The starting design is an 80-residue minibinder against an Mrp-family chromosome partitioning ATPase from an unclassified Sphingomonas. All structures and binding effects described here are computed, and none has been measured.

Target sequence: MRLRTLEPSYRSAGPLPPEAESEAQAPSWGEMDQQSAGAAEPTDALAQATRNLRTMIATARLNDGRAPKAIVLLSAEAEPETALTAFNLAVASARSGWRTLLVDTSNGQAVQPRLFRIEPGAAIAPLRDVADLGAFIQQTAVPDLFLLSVGGADPSNTGGAVDPHRFLQPLIDDFDLLLIDASHTSADCPLSEAAEAAIVVLRQDHSTVSCVGEVIGRLRMQGTPLLGTFLVA

Starting binder: MVRISLDPEEARALYEKLLKDPEFRKALEEALSNPDAKIRAYEKVETEDGIIYYAVARSGDEIIIIVEFPDGSTLVFIVD

Folding the sequences together gives this model.
């Protein structure tokens, strides 16, 4: 067997910036209204893992020295834990003062709207050039946290609009963080190709070695940097 | 601690350290023989900065090793 490392997908700038930690403590959090939703679940381990993910994102640097803003979360199989991880991370990021957009890619299955208890289906943005994406962005009950539901790729009606880089660019400009929940589409999500980095969610004793390997292999072929993994029990 | 990319010598040293762990060797053999093996979390390996976790995955004939450090950072490398 030959040993080789994957090319580094990013370089970290070192210890957590003090500003990222100190900003998280603003009392205006909507955490109390969301205690039953799992984002503020009281387990110390889940809270610590979510903080570790946020730290990973805050310190990550792309090869050109920029911090990634558009980050996709995906898993080898459709798992509710991946959607919940995206939800928890989005809430924690917004509570730390980041203007955060959570993107639901479940194509009308309304995975994220249901977690926020928002009426599903009313505002699904087509995956194409849309003159006013802002009309599809919904405010959540969490301050600084916004939700965008995106329809699936439909090659038959979106010739030029299947350029996910052009779709994401205005969103990247308007937010501090874009979290793309690809839990129902995995690496087949068109937005995963245009994401600046990926986090792969693994489920202990459930995810198979081949399914996880295929997701990571696909990210490698797409050139999407892997920030890291997140292991759920 | 957030991991910056390892040079090839550091990656080799980590792989050789993992090979000394019987649970790692078992996970490696399972991944080589059975693509449907489940991802397992994942024994302590002593490092300068504490306990790390690892997972072994597979894509085709390539073995993918994922290492997670106490600070939540991740290193991924391939053995083929």
């Amino acid at each position: 067997m030959r040993l080789r490392t994957l090319e580094p997908s990013y370089r970290s700038a070192g210890p957590l910036p003090p500003e990222a930690e100190s900003e998280a403590q603003a009392p205006s959090w909507g955490e109390m209204d969301q205690q039953s939703a799992g984002a503020a679940e009281p387990t110390d381990a889940l809270a610590q893992a979510t903080r570790n993910l946020r730290t990973m994102i805050a310190t990550a640097r792309l090869n050109d020295g920029r911090a990634p803003k558009a980050i996709v979360l995906l898993s080898a199989e459709a798992e509710p834990e991946t959607a919940l991880t995206a939800f928890n991370l989005a809430v924690a990021s917004a509570r730390s003062g980041w203007r955060t957009l959570l993107v639901d890619t479940s194509n009308g299955q309304a995975v994220q709207p249901r977690l926020f208890r928002i009426e599903p289906g009313a505002a699904i943005a087509p995956l194409r050039d849309v003159a006013d994406l802002g009309a599809f962005i919904q405010q959540t009950a969490v301050p600084d946290l916004f939700l965008l539901s995106v329809g699936g790729a439909d090659p038959s009606n979106t010739g030029g609009a299947v350029d996910p880089h052009r779709f994401l660019q205005p969103l990247i400009d308007d937010f501090d963080l874009l979290l793309i929940d690809a839990s129902h589409t995995s690496a087949d999500c068109p937005l995963s190709e245009a994401a600046e980095a990926a986090i792969v969610v693994l489920r202990q004793d459930h995810s198979t070695v081949s399914c996880v390997g295929e997701v990571i292999g696909r990210l490698r072929m797409q050139g999407t940097p892997l920030l890291g993994t997140f292991l759920v029990a | 601690m957030v991991r910056i990319s390892l040079d090839p010598e550091e990656a080799r040293a980590l792989y050789e350290k993992l090979l000394k762990d019987p649970e790692f060797r078992k996970a490696l053999e399972e991944a080589l023989s059975n693509p449907d093996a489940k991802i397992r979390a994942y024994e302590k390996v002593e490092t300068e900065d504490g306990i790390i976790y690892y997972a072994v995955a597979r894509s085709g004939d390539e073995i993918i090793i994922i290492v997670e450090f106490p600070d939540g950072s991740t290193l991924v490398f391939i053995v083929d």

The binder's last strand pairs with the target's N-terminal segment. Its loop around Ile39 hydrogen-bonds to the target's backbone from Asp205 to Ser210, and its sheet lies against the target helix running through Val212, Ile216 and Arg220. Each design is compared with the incumbent, the best one so far.

## Design 1

Lys38Trp, Ala41Glu and Asp80Leu come together. Lys38 rests on the target's Asp205 and His206, Ala41 grazes its Gln204 and Leu231, and Asp80 pairs backbones with its Arg2 and salt-bridges its Arg4.

The design ranks far lower, with no reliable pose. Added bulk, a charge beside leucine or the lost salt bridge could each be responsible.

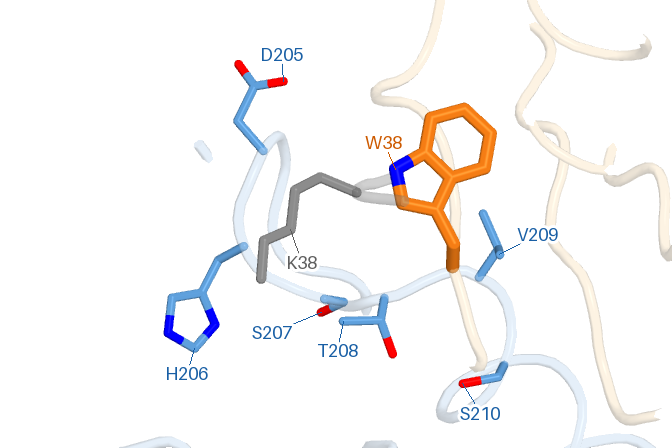
Lys38Trp overlaid on the earlier pose near target Asp205 to Ser210, with the old side chain gray, the new one orange and target residues blue. Each close-up shows one of several predicted models, with close polar atoms joined by dashes; the discussion ignores those that don't recur across predictions.

## Design 2

The changes are Ile39Phe, Arg40Asn and Arg58Gln. Ile39 hydrogen-bonds through its backbone to the target's Asp205 and Ser207 and packs against its Val209 and Val212. Arg40 has no lasting contact, and Arg58 makes a backbone bond to target Val209.

Predicted affinity falls sharply, and the binder cannot be placed with confidence. A ring may be too large for position 39, though that change is not isolated.

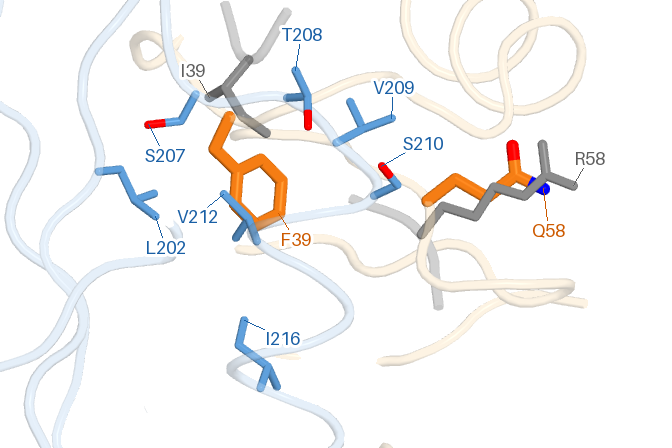
Ile39Phe and Arg58Gln overlaid on the earlier pose, near target Leu202, Val209 and Val212.

## Design 3

Ala37Leu alters a loop residue that touches the target's Val209 and shares a backbone hydrogen bond with it.

The modelled interface improves, making this the incumbent. Leu37 keeps both interactions, Arg58 now also packs against that valine, and Arg40 reaches the target's Gln204 and Asp205. The longer side chain probably covers the hydrophobic valine more fully.

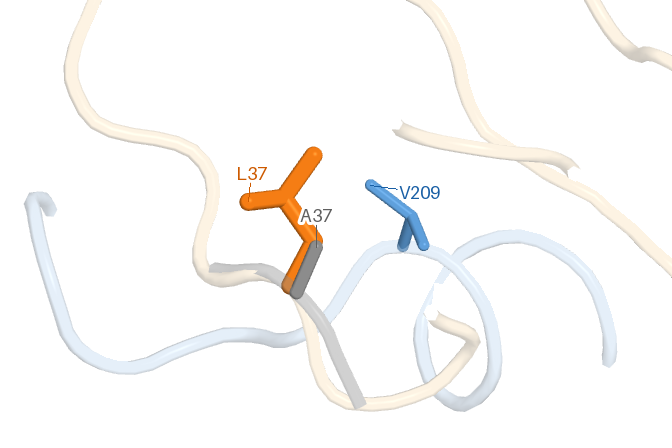
Ala37Leu beside target Val209.

## Design 4

This design combines Ala41Val, Ser59His and Glu68Ser. Ala41 barely reaches target Leu231, Ser59 brushes target Gly213 and Glu214, and Glu68 hydrogen-bonds to target Thr229.

It is superior by the score, and all three changes carry forward. Val41 packs against the target's Leu231 and makes a backbone bond to its Gln204, while His59 covers its Gly213, Glu214 and Gly217. Glycines leave room on a helix face for a ring, so better packing may outweigh the hydrogen bond lost at position 68. No single change can take the credit.

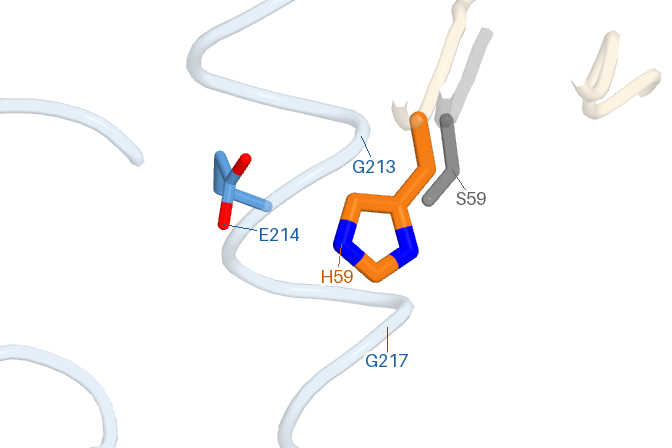
Ser59His against target Gly213, Glu214 and Gly217, with the old binder overlaid on the new pose.

## Design 5

Val41Pro replaces the valine that touches target Leu231 and hydrogen-bonds to target Gln204.

The modelled interface deteriorates badly. Proline touches both residues, but the hydrogen bond disappears and the pose shifts. Its missing amide hydrogen and rigid backbone are likely causes.

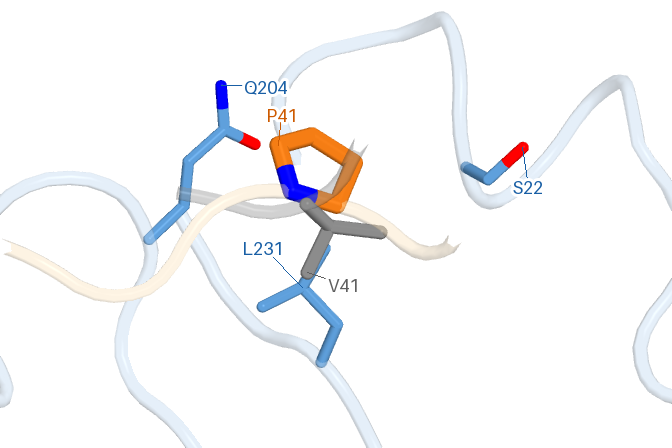
Val41Pro with target Ser22, Gln204 and Leu231.

## Design 6

Ile39Val trims one carbon from the side chain lying against the target's Ser207, Val209 and Val212.

Predicted affinity is essentially unchanged, so Ile39 stays. Valine loses the packing on the serine but keeps the backbone bonds and both hydrophobic partners, which is apparently enough.

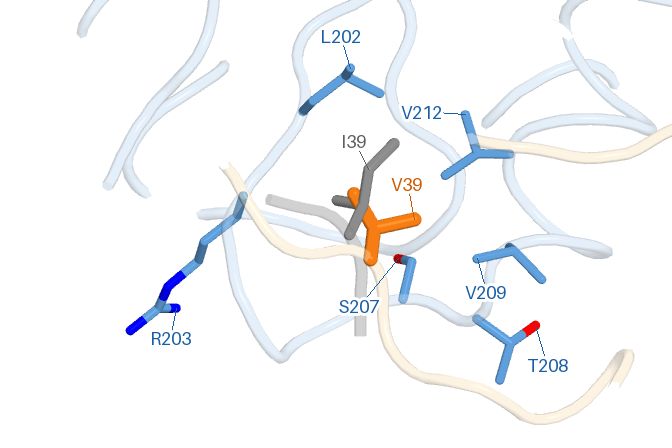
Ile39Val among target Leu202, Ser207, Val209 and Val212.

## Design 7

Ser5Gly changes a loop residue with no consistent target contact.

The design ranks about level with the incumbent and is not kept. Gly5 only skims the target's Pro8 and Tyr10, suggesting a peripheral position.

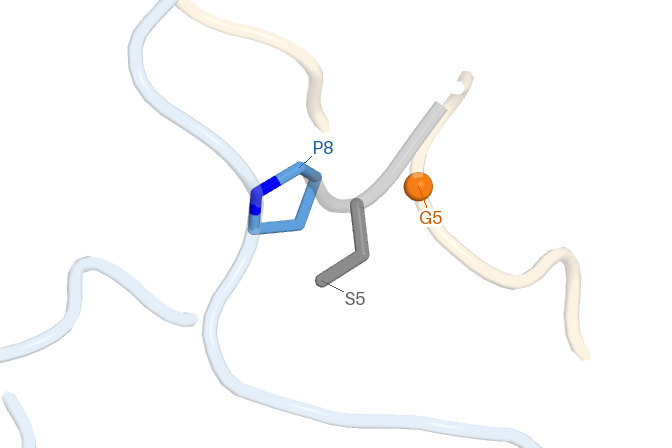
Ser5Gly near target Pro8, with the old binder overlaid on the new pose.

## Design 8

Ala31Met lengthens a residue in the binder's second helix that lightly touches target Val209.

The change is predicted to diminish binding greatly, and no trustworthy pose emerges. Methionine may crowd a spot where Leu37 and Ile39 already meet that valine, although there are no contacts to confirm this.

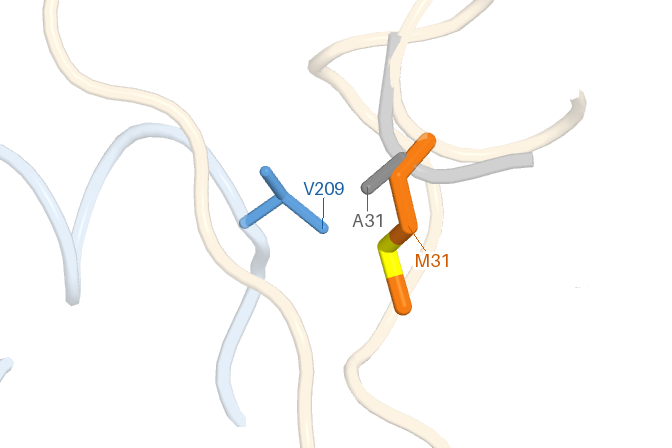
Ala31Met near target Val209.

## Design 9

Val79Ile enlarges a last-strand residue resting on the target's Met1 and Leu3.

The score hardly moves, and the incumbent stands. Ile79 packs against the methionine alone, so the extra carbon seems to add nothing useful.

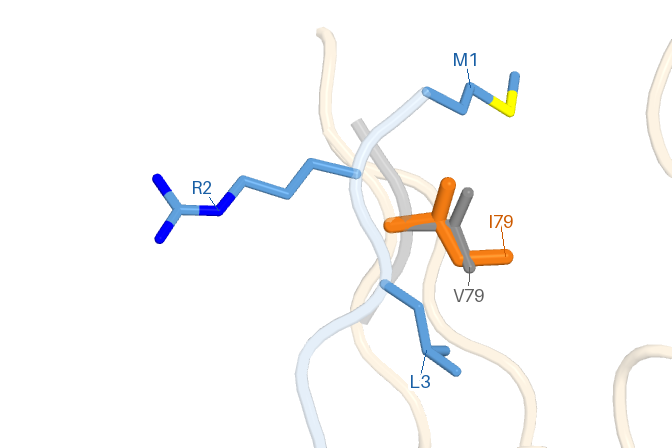
Val79Ile beside target Met1, Arg2 and Leu3.

## Design 10

Glu62Trp replaces the acid that salt-bridges the target's Arg4 and Arg220.

This design is far inferior by the score. Tryptophan lies against target Gly217 and Arg220, but both salt bridges go and the pose moves. A bulky neutral ring is probably a poor substitute for a carboxylate between two positive charges.

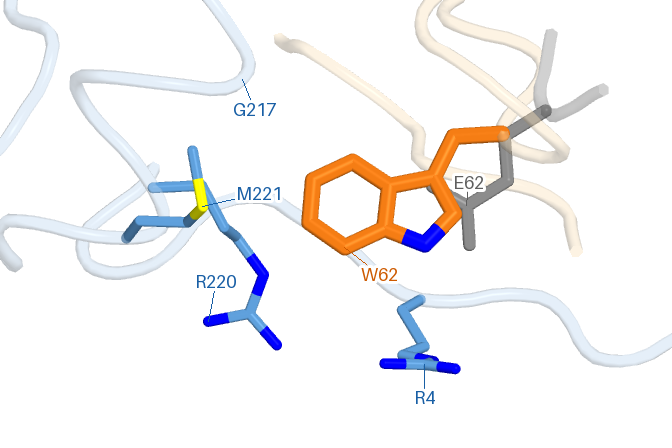
Glu62Trp with target Arg4, Gly217, Arg220 and Met221.

## Design 11

Asp80Ser changes the binder's final residue, which in the incumbent forms a backbone bond and a salt bridge with target Arg2.

Predicted binding holds roughly steady, and Asp80 is retained. Serine only grazes the target's Arg2 and Arg4. Interactions at a chain end may be too mobile to contribute much.

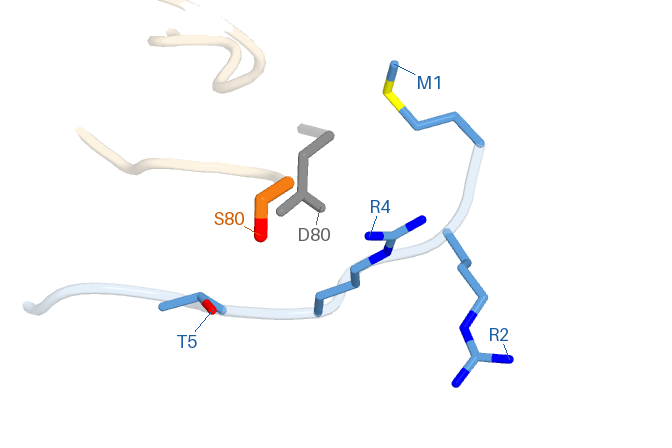
Asp80Ser near target Met1, Arg2, Arg4 and Thr5.

## Design 12

Val79Gly removes the side chain that contacts the target's Met1 and Leu3.

The ranking is much the same, so valine remains. Gly79 scarcely touches the target, while at target Thr229 a hydrogen bond from Thr74 appears and packing from Ile66 is lost. With both isoleucine and glycine tolerated, this side chain appears to matter little.

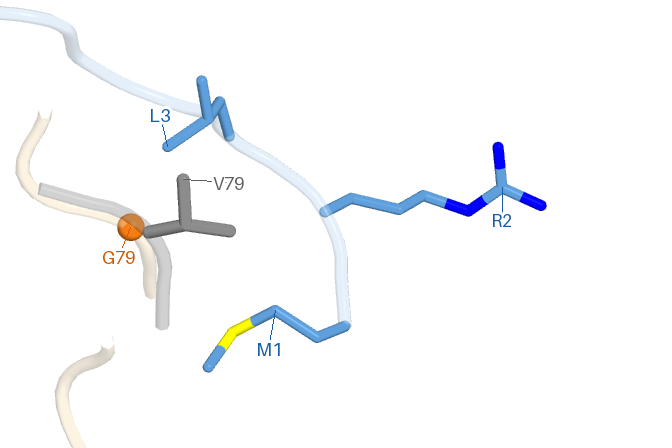
Val79Gly beside target Met1, Arg2 and Leu3.

## Design 13

Val76Thr swaps a methyl for a hydroxyl in a residue that pairs backbones with target Leu6 and packs against it.

Predicted affinity rises, and this becomes the incumbent. Thr76 keeps those interactions and also touches target Leu226, while Val41 gains packing on target Gln204. Threonine preserves the branched shape that suits a strand. No new hydrogen bond appears, so the contacts only partly explain the gain.

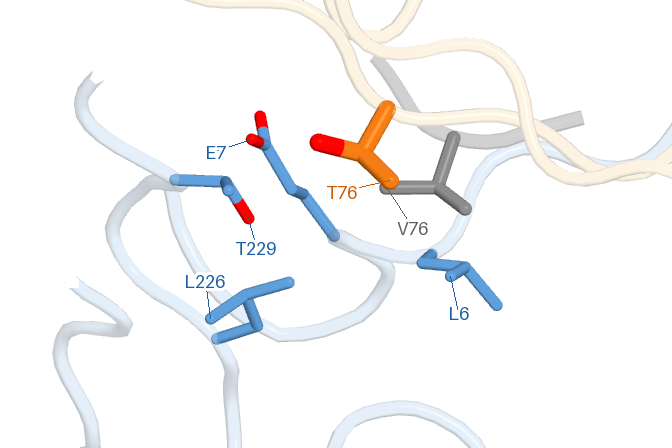
Val76Thr with target Leu6, Glu7, Leu226 and Thr229.

## Design 14

His59Phe exchanges the ring covering the target's Gly213, Glu214 and Gly217.

The design ranks lower, even though phenylalanine keeps these contacts and adds target Met221. Histidine's smaller, polar ring may be a better neighbour for the glutamate.

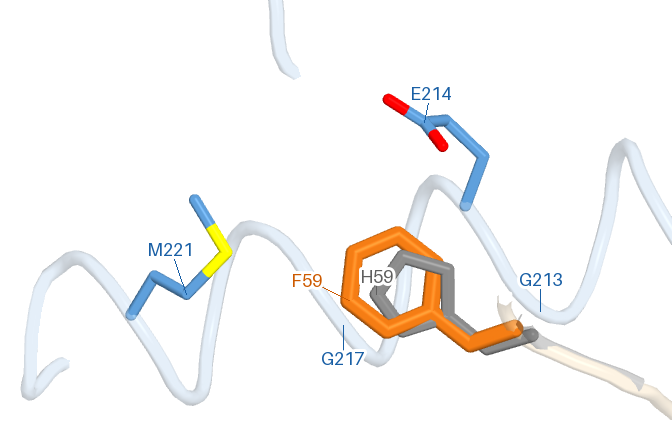
His59Phe against target Gly213, Glu214, Gly217 and Met221.

## Design 15

Ile39Val, Ala57Ile and Glu62Asp are combined. Ile39 contacts the target's Leu202, Val209 and Val212, Ala57 sits against the same two valines, and Glu62 bridges its Arg4 and Arg220.

The modelled interface deteriorates severely. Val39 keeps its backbone bonds but leaves target Leu202, Ile57 touches only target Val212, and Asp62 has no stable contact, probably being too short to reach the arginines. Ile39Val was neutral earlier, so suspicion falls on the other two changes.

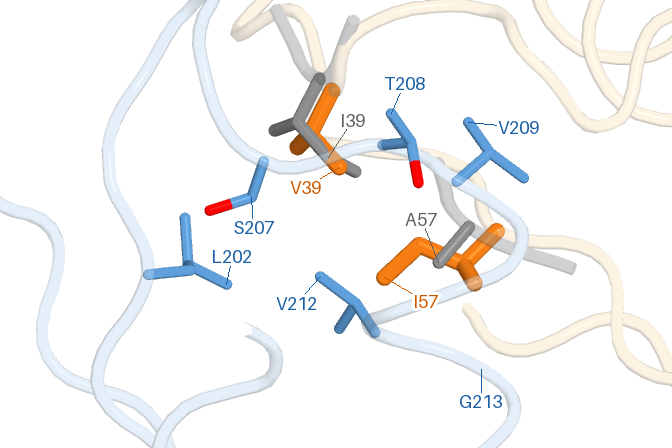
Ile39Val and Ala57Ile near target Leu202, Val209, Val212 and Gly213.

## Design 16

Ala57Ile is made alone, enlarging the alanine against the target's Val209 and Val212.

Predicted affinity falls steeply. Ile57 trades target Val209 for Ile216, the pose shifts, and Arg58 and Ile64 lose their packing on target Ser210 and Gly213, respectively. The branched side chain likely wedges the sheet away from the helix. This could suffice to explain design 15, leaving the cost of Glu62Asp unknown.

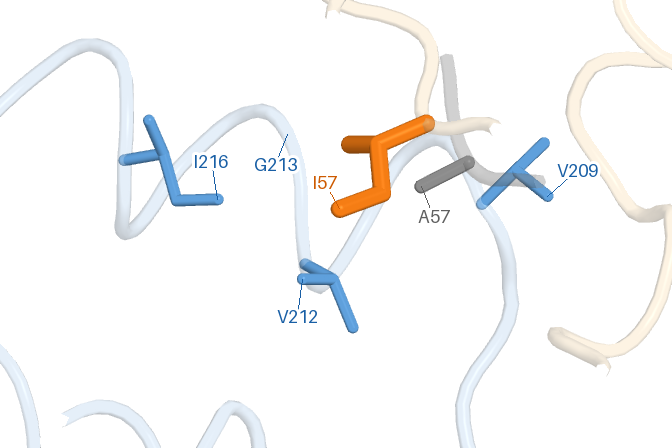
Ala57Ile against target Val209, Val212, Gly213 and Ile216.

## What the target wants

The best overall is design 13, carrying Ala37Leu, Ala41Val, Ser59His, Glu68Ser and Val76Thr. It ranks far higher than the start and has a confidently predicted interface.

Final binder: MVRISLDPEEARALYEKLLKDPEFRKALEEALSNPDLKIRVYEKVETEDGIIYYAVARHGDEIIIIVSFPDGSTLTFIVD

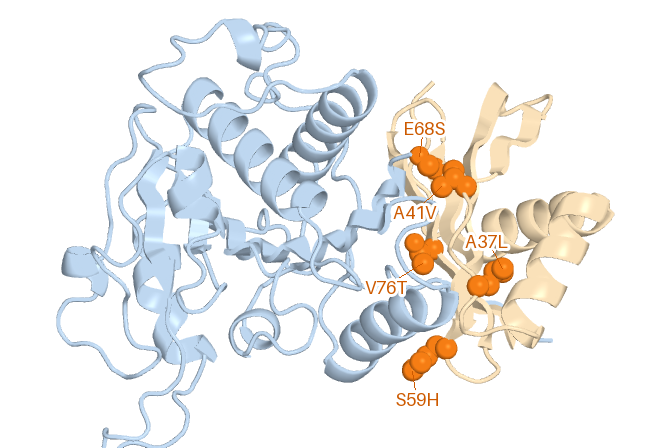
The final complex, with the target pale blue, the binder pale orange and side chains that differ from the start as orange spheres.

The predictions favor closely fitted hydrophobic packing around the target's Val209 and Val212: leucine at binder position 37, isoleucine or valine at 39, and small alanines at 31 and 57. Position 41 suits a residue such as valine that can touch target Leu231 while keeping a backbone bond to target Gln204.

Along the target's helix, they prefer histidine to phenylalanine at binder position 59, and glutamate at 62 to reach the target's Arg4 and Arg220. The binder's last strand stays paired with the target's N-terminal segment, with threonine favored at 76, while positions 5, 79 and 80 tolerate the single changes tried.

The modelled results argue against extra bulk at 31 or 57, proline at 41, and giving up the charge pairing at 62 for a large ring.